# Design review: a minibinder against a Gemella JAB domain-containing protein

The starting design was a 68-residue minibinder that laid four strands against a mostly helical surface of its target, a JAB domain-containing protein from Gemella. All structures and binding effects here were computed rather than measured, and may be mistaken.

Target sequence, possibly one domain of the protein: MTKIQVIQLKQEILKEIHINNNTTFSSPDVSGEFFIDYIGKFDREVFAVVGMNVKNKPTYCEICHIGVLDYSPVHFREIFKGAILANSSSIIVSHNHVSGNLKPSNEDIKITKALIEAGELLGINVLDHIIVNDTDYLSLKKDNNNWGGTLW

Starting binder: SDRTRTLTIHELREEGDDTLIIRATLREPVEGDDPDLYKDTTRTLRLYEKDGEFSFDLESEEEVRYSN

Here is the predicted structure of the unmutated complex.
């Protein structure tokens, strides 16, 4: 069983999450199931990040925001600050939709584009944005037909 | 194994309530015949709010090539 450490900015381990030893987050199908379990049952919107090493193994995860997502710069600042402090090669971001509807909003698409662009300059690739509810997920990268575009 | 990119952080500084300054060098392998040739790109990024939205500026960019 592979451990994922949840890291705060104070560099304290908040808790450990156990996943299958052969798990890599190189596929949105794998990351989707992880994020359903991690944030899918919250009764408010939650934004989370998983960072990965060069072998696409998850090494940390963090809940960056709880409550109504407004996509303010404070949330973006925290995403990249956490990824940098954890020495991440890449990240996957995720949030839940309390309604259960998995379709991305225009704001979700806009934020994802900005994250990808900043990540390219920093060398921290943003591999996907996963929208979840309590049972299912939508990958913005894989499921582009559901929202009519592509950002990758 | 595969040649990898390396990020070195020189500065990670919060400014005010909504701004993050990052100065970093991204070292990347250069495609071509020399397997030891790398490119270092040092950038200063300002991540901030503009008109209620996330924005970023590339404030400086310097590039140096070298062979190990």
């Amino acid at each position: 069983m592979t451990k994922i450490q949840v890291i705060q900015l104070k560099q304290e381990i908040l808790k450990e999450i156990h996943i299958n030893n052969n798990t890599t987050f190189s596929s949105p199908d794998v990351s989707g199931e992880f994020f359903i379990d991690y944030i899918g049952k919250f009764d408010r919107e939650v934004f989370a990040v998983v960072g990965m090493n060069v072998k696409n193994k998850p090494t940390y995860c963090e809940i960056c925001h709880i409550g109504v997502l407004d996509y303010s710069p404070v949330h973006f600042r925290e995403i990249f600050k956490g990824a940098i402090l954890a020495n991440s090669s890449s990240i996957i971001v995720s949030h839940n939709h309390v309604s259960g509807n998995l379709k991305p909003s225009n704001e979700d698409i806009k934020i994802t584009k900005a994250l990808i662009e900043a990540g390219e300059l920093l060398g921290i690739n943003v591999l996907d944005h996963i929208i979840v509810n309590d049972t299912d997920y939508l990958s913005l990268k894989k499921d582009n037909n559901n929202w009519g575009g592509t950002l990758w | 194994s595969d040649r990898t990119r390396t990020l070195t952080i020189h500065e990670l500084r919060e400014e005010g309530d909504d701004t993050l300054i990052i100065r970093a060098t991204l070292r990347e392998p250069v495609e071509g015949d020399d397997p030891d040739l790398y490119k270092d790109t040092t950038r200063t990024l300002r991540l901030y709010e503009k008109d209620g939205e996330f924005s970023f500026d590339l404030e400086s960019e310097e590039e140096v090539r070298y062979s190990n």

The middle of the interface was hydrophobic. Binder I9, L12 and I22 gathered around target I84, and binder L47 lay against target F80. Binder R43, L45, F54 and F56 covered the helical target stretch from A114 to L122. Polar contacts lined the edges, where binder E14 and E53 formed salt bridges with target K81 and K110, respectively, and binder R5 hydrogen-bonded to target N125.

## E to D at position 53

The first mutant shortened binder E53, the strand 4 residue paired with target K110. Predicted binding was essentially unchanged, and the starting design remained the current lead. D53 kept the salt bridge, which suggested that either length of acid could reach the lysine.

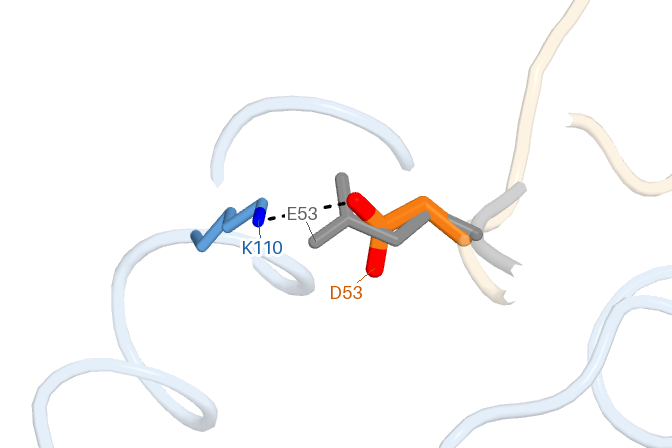
E to D at position 53 beside target K110, with the old side chain in gray, the new one in orange and the target residue in blue. Only one of the repeated predictions is pictured each time, with dashes for its possible hydrogen bonds; the text follows the consensus of the predictions, so the two can differ.

## E to D at position 49

Binder E49, on strand 3, rested against target P73 before it was shortened to aspartate. Predicted affinity rose sharply, and this mutant became the current lead.

D49 sat against target H75 and F76, hydrogen-bonded to the backbone of target F76 and R77, and formed a salt bridge with R77. Binder L47 also gained contact with target R77, and binder F54 with target F80 and L115. Backbone NH groups at the start of a helix are good partners for a carboxylate, and the shorter acid probably fitted there while letting its hydrophobic neighbors settle closer.

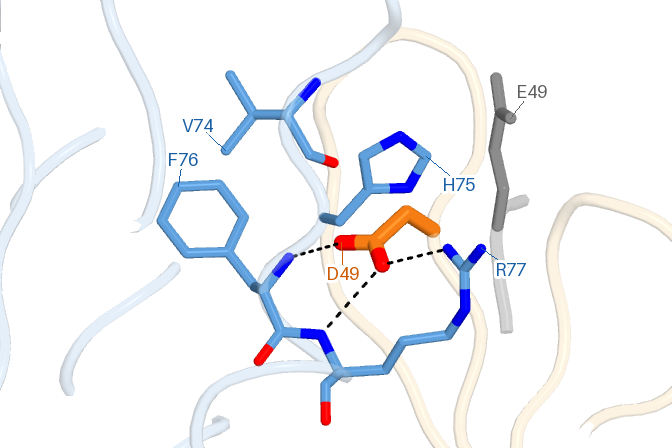
E to D at position 49 near target H75, F76 and R77, with the old binder laid onto the new pose.

## R to K at position 43 and L to Y at position 45

Both edits fell on strand 3. Binder R43 had lain against target L121 and hydrogen-bonded to its backbone, while binder L45 touched target L121 and L122. The mutant was predicted to bind far more weakly and was dropped. It had no reliable bound arrangement to inspect. Lysine may have lost the hydrogen bond, or tyrosine may have crowded the target leucines, but the effects could not be separated.

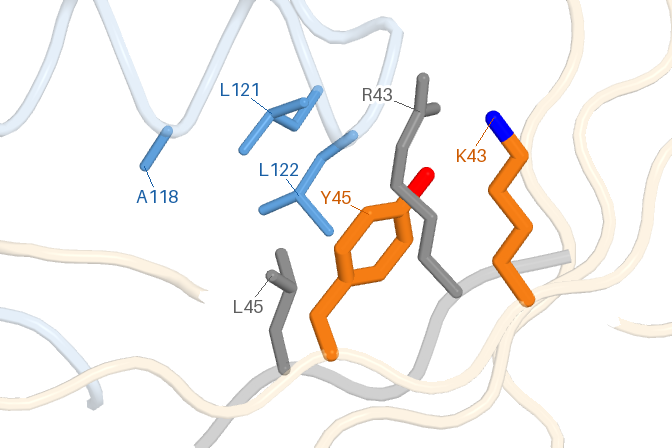
R to K at position 43 and L to Y at position 45, with target A118, L121 and L122.

## L to F at position 26 and F to H at position 54

This mutant enlarged binder L26, which touched target G123, and put histidine in place of binder F54, which contacted target F76, F80, A114, L115 and A118. It underperformed the current lead in silico by a wide margin, and its placement on the target was uncertain. A polar ring in a hydrophobic patch and extra bulk near the target backbone were both plausible causes.

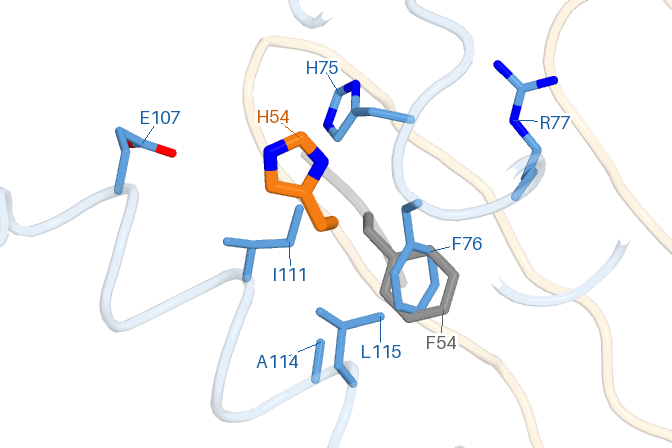
F to H at position 54 among target residues including F76, I111, A114 and L115.

## I to V at position 9 and D to N at position 18

Binder I9, on strand 1, had packed against target I84, and binder D18, in a loop, had made a backbone hydrogen bond to target R77. With the first trimmed and the second neutralized, predicted binding was improved, and both edits were carried forward. V9 only grazed target I84, and N18 only grazed target R77. These lighter contacts did not explain the gain, and neither edit could be credited alone.

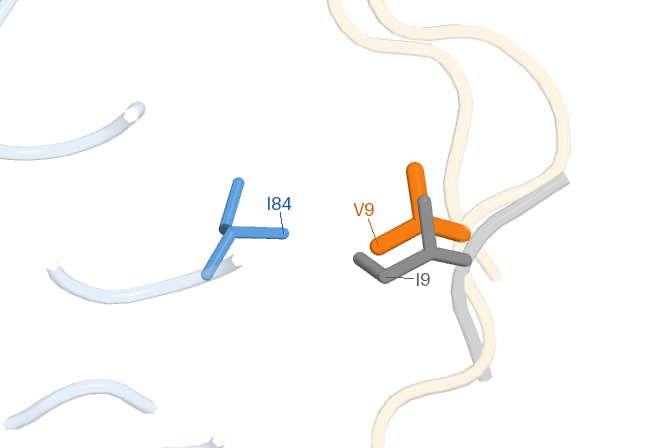
I to V at position 9 next to target I84.

## N to T at position 18

Threonine replaced the newly introduced binder N18, which had little contact with target R77. The edit was predicted to be tolerated, without a clear benefit, so N18 stayed. T18 regained a backbone hydrogen bond to target R77, suggesting that this bond contributed little by itself.

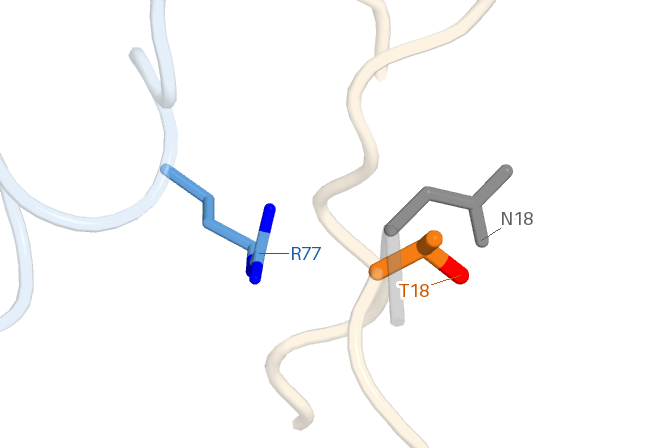
N to T at position 18 beside target R77.

## R to F at position 43

Here binder R43, which met both the side chain and the backbone of target L121, was edited alone. Predicted affinity fell steeply, and no dependable pose emerged. A phenyl ring can pack against leucine but cannot donate a hydrogen bond. Taken with the earlier lysine-containing mutant, this suggested a need for arginine's reach and hydrogen-bonding geometry.

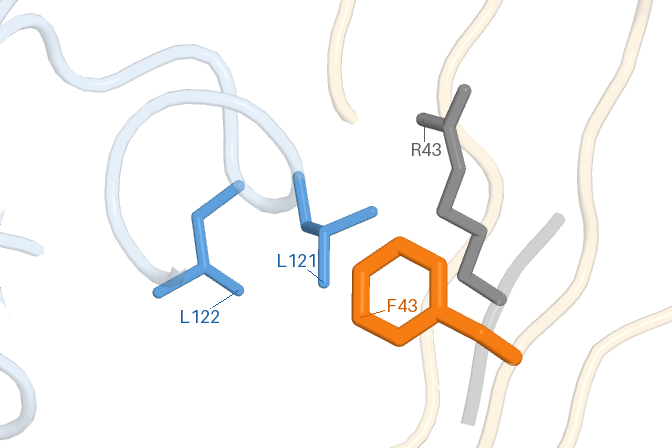
R to F at position 43 with target L121 and L122.

## L to I at position 20

Binder L20, on strand 2, lay against target R77 and K81 and was exchanged for its isomer. The mutant performed about as well as the current lead in silico and was not adopted. I20 retained only the R77 contact. Binder L12 shifted from target L85 to K81, while binder L47 and F54 lost target F80. The interface apparently absorbed this repacking at little net cost.

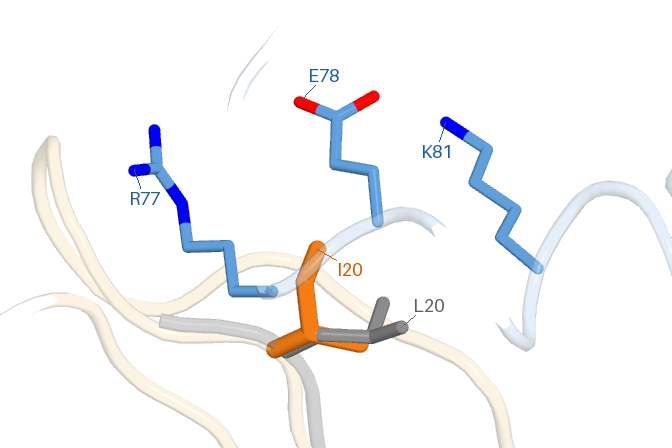
L to I at position 20 alongside target R77, E78 and K81.

## D to F at position 49

In the current lead, binder D49 touched target H75 and formed a salt bridge with target R77. Substituting phenylalanine was predicted to be highly damaging. F49 lay against target S72 and P73 instead, and binder F54 lost target A118. Binder E14 and G16 picked up contacts with target R77, but these seemingly could not replace a short acid seated at the start of the helix.

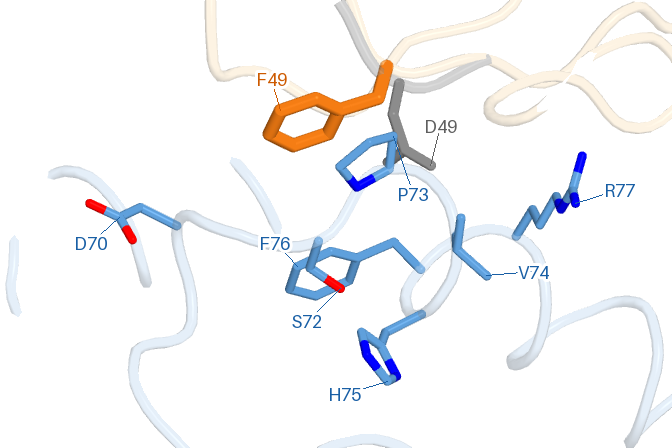
D to F at position 49 near target residues including S72, P73, H75 and R77.

## L to F at position 45

An aromatic ring replaced binder L45, which sat against target L121 and L122. Predicted binding was greatly reduced. F45 still touched both leucines, but binder R43 lost its packing against target L121, binder F54 lost target F80, and binder R5 lost a hydrogen bond to the backbone of target G123. The larger side chain probably disturbed the surrounding fit, a reading consistent with the earlier tyrosine-containing mutant.

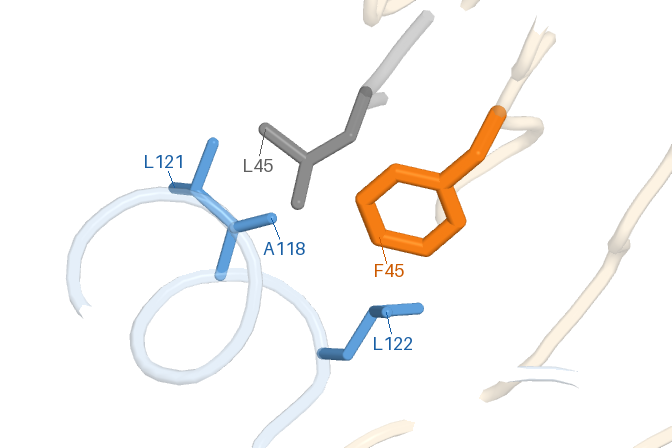
L to F at position 45 with target A118, L121 and L122.

## F to S at position 56

Binder F56, on strand 4, covered target E117, A118 and L121. With serine in its place, the mutant was predicted to bind much more weakly. It could not be positioned with confidence, but a small polar side chain would likely have left this face of the helix uncovered.

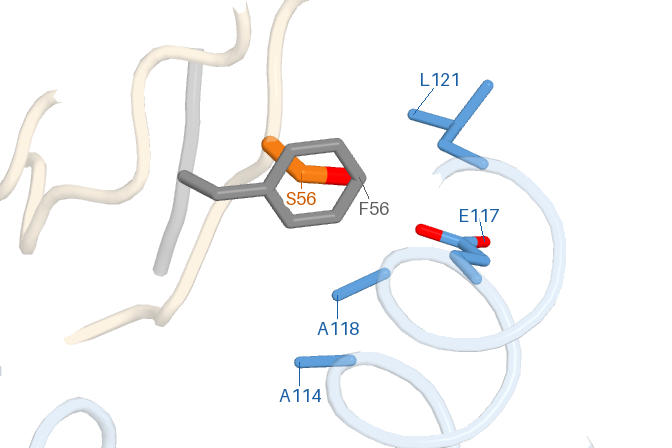
F to S at position 56 facing target A114, E117, A118 and L121.

## L to Y at position 12 and E to Q at position 14

On strand 1, binder L12 had contacted target I84 and L85, while binder E14 paired with target K81 close to the like-charged target E78. Together the edits caused a large fall in predicted affinity, leaving no trustworthy pose. Any relief of repulsion may have been outweighed by loss of the salt bridge, by tyrosine's bulk, or by both.

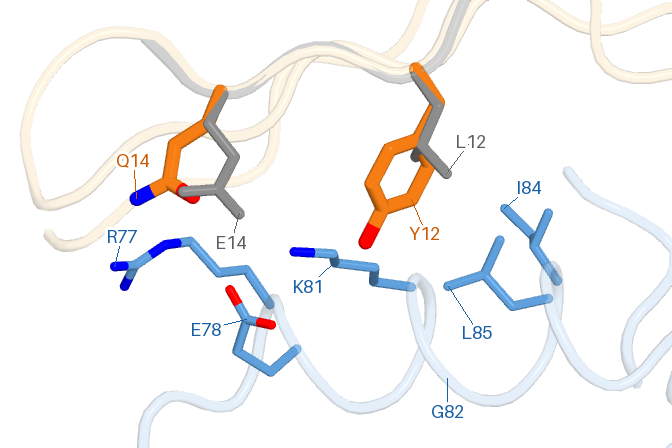
L to Y at position 12 and E to Q at position 14 near target E78, K81, I84 and L85, with the mutant laid onto the earlier design's pose.

## E to K at position 14 and D to E at position 17

This pair reversed the charge of binder E14, near target E78 and K81, and lengthened binder D17, which made a backbone hydrogen bond to target R77. The mutant heavily underperformed in silico, and its contacts could not be assigned reliably. Lysine might have been repelled by target K81 and R77. Both mutants lacking E14 fared poorly, although each carried a second edit that could have been responsible.

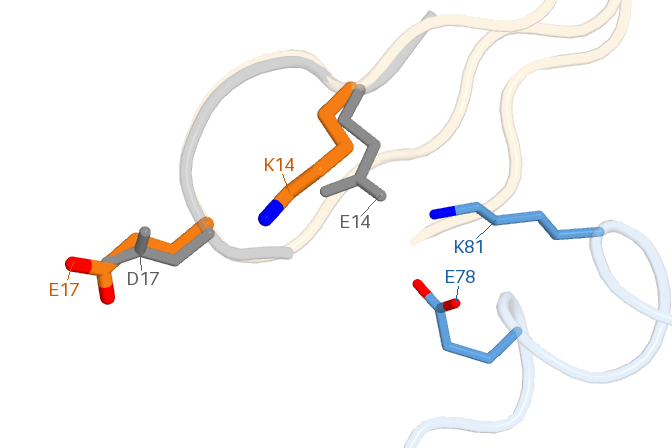
E to K at position 14 and D to E at position 17 with target E78 and K81, the mutant overlaid on the earlier design's pose.

## L to W at position 26

Tryptophan replaced binder L26, the strand 2 residue resting on target G123. The edit was predicted to be severely damaging, and the bound geometry was left uncertain. Space against this target loop was probably limited, which would also fit the earlier double mutant carrying F26.

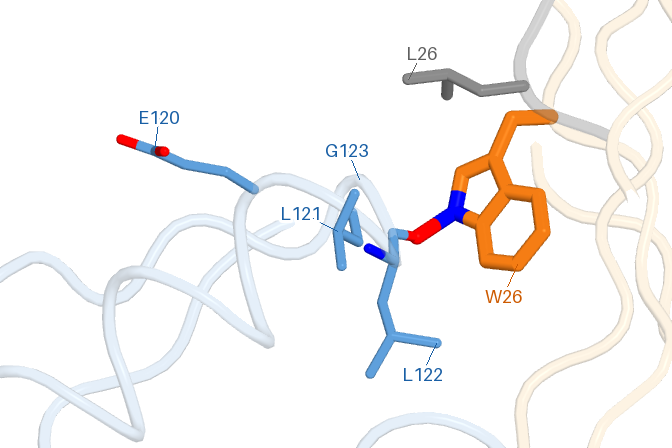
L to W at position 26 beside target E120, L121, L122 and G123.

## F to I at position 54

Binder F54 spanned two helical stretches of the target, touching F76 and F80 on one and A114, L115 and A118 on the other. When it became isoleucine, predicted binding was strongly reduced. I54 contacted target Y71, S72, P73, F76 and I111, and binder D49 lost its salt bridge with target R77. Despite added contacts from binder L12 and L47, hydrophobicity alone seemed insufficient without the ring's shape and reach.

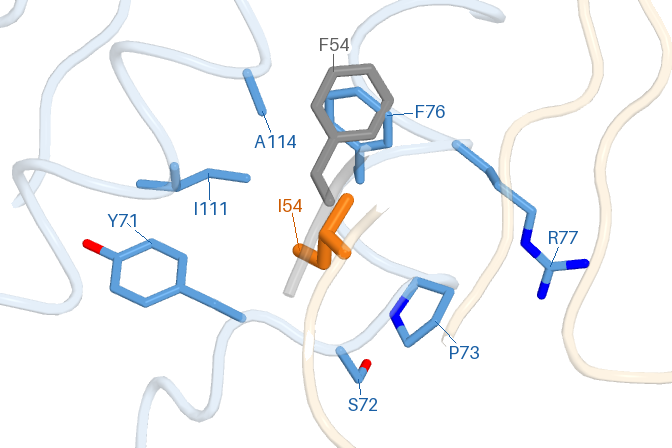
F to I at position 54 among target residues including Y71, S72, P73, F76 and I111.

## N to L at position 18

Binder N18, in glancing contact with target R77, was changed to the similarly sized but nonpolar leucine. Predicted affinity fell a long way. L18 hardly met R77 either, while binder D49 lost its salt bridge to that residue and binder F54 lost target F80. Aspartate, asparagine and threonine had all fared better, so a polar residue may have helped this loop sit compatibly with the nearby interface.

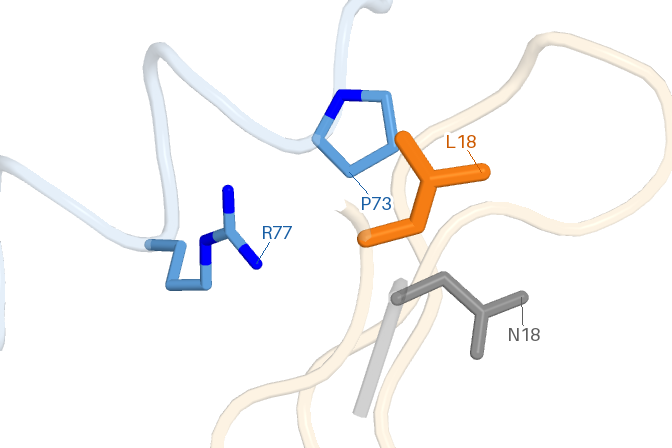
N to L at position 18 with target P73 and R77.

## D to L at position 17 and E to K at position 53

Two binder acids were replaced: D17, with its backbone hydrogen bond to target R77, and E53, the partner of target K110. The mutant was predicted to bind more weakly than the current lead. L17 preserved the backbone bond, whereas K53 put a positive charge beside target K110. The charge reversal was the more visible explanation, though an effect of L17 could not be excluded.

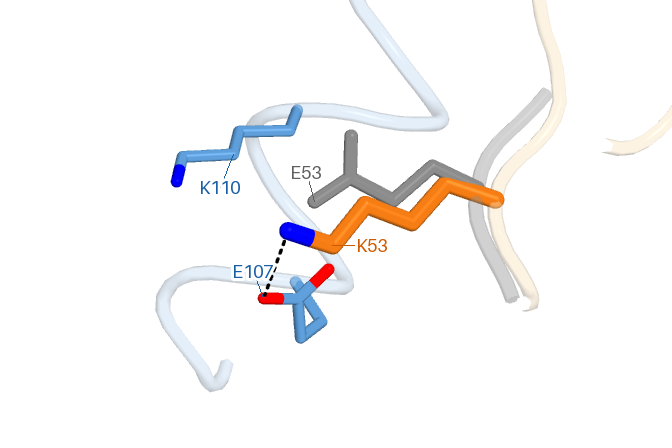
E to K at position 53 near target E107 and K110.

## L to F at position 47

An aromatic ring replaced binder L47, on strand 3, which lay against target R77 and F80. This mutant outperformed the current lead in silico and took its place. F47 kept both contacts and extended to target A118. Binder L12 also gained target K81, and binder L26 gained target L122. The ring likely filled spare room between the target helices.

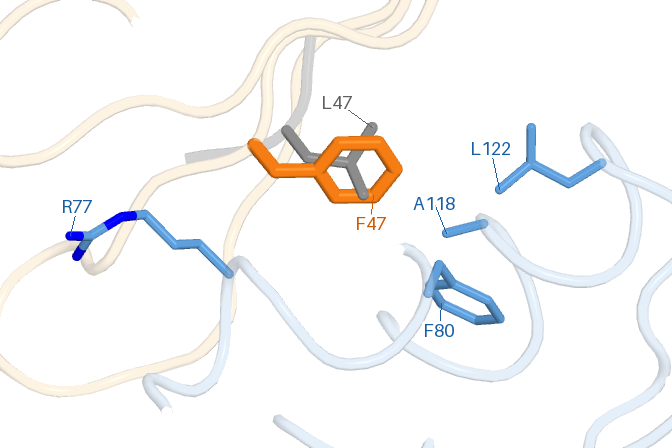
L to F at position 47 with target R77, F80, A118 and L122.

## F to R at position 54

In the new current lead, binder F54 was surrounded by target F76, F80, I111, A114, L115 and A118. Arginine at this position was predicted to be very damaging. R54 merely brushed target F76, and the contacts just gained by binder L12 and L26 disappeared. As the histidine and isoleucine mutants had suggested, this patch appeared to favor a large nonpolar ring, and burying a charge would have added a further cost.

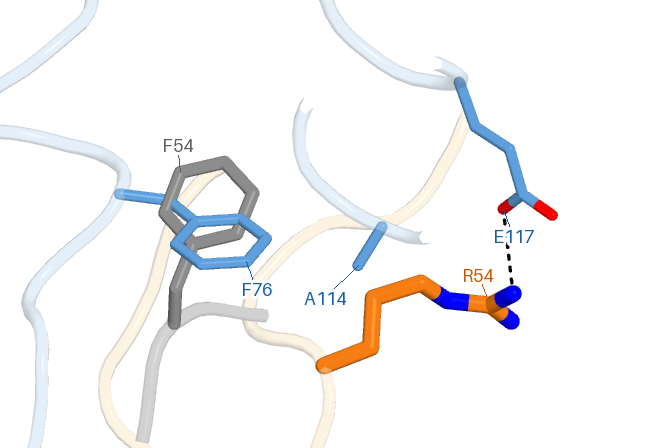
F to R at position 54 near target F76, A114 and E117, with the old binder laid onto the new pose.

## The combined edits at positions 9, 18, 47 and 49

The best design overall carried E to D at position 49, I to V at position 9, D to N at position 18 and L to F at position 47. It was predicted to bind far more tightly than the starting design, with a confidently modelled interface.

Final binder: SDRTRTLTVHELREEGDNTLIIRATLREPVEGDDPDLYKDTTRTLRFYDKDGEFSFDLESEEEVRYSN

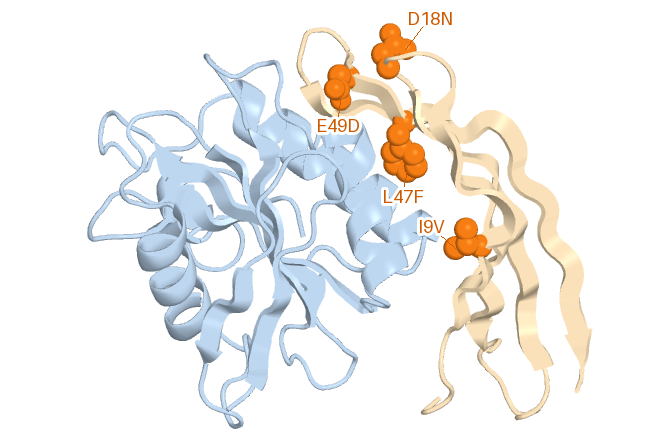
The whole final complex, with the target in pale blue, the binder in pale orange and the side chains that differ from the start as orange spheres.

## What the predictions favored

The predictions favored a hydrophobic center spanning the target helices. Binder F54 occupied the patch lined by target F76, F80, I111, A114, L115 and A118. Binder F47 bridged target F80 and A118, and binder F56 covered target E117, A118 and L121. Around target L121 to G123, the preferred binder residues were leucine at positions 26 and 45 and arginine at 43.

Among polar contacts, the clearest preference was for aspartate at binder position 49, engaging the charge and backbone of target R77. Either acid served at binder position 53, opposite target K110. An acid at binder position 14, facing target K81, also looked useful, although that evidence came only from paired edits. Binder position 18 accepted small polar residues, position 20 accepted leucine or isoleucine, and valine at 9 was favored in combination with N18.

The predictions argued against aromatic replacements at binder positions 26, 43, 45 and 49, against leucine at 18, and against giving up the phenylalanines at 54 or 56. Added bulk was predicted to be advantageous only at position 47, where the target appeared to have room for it.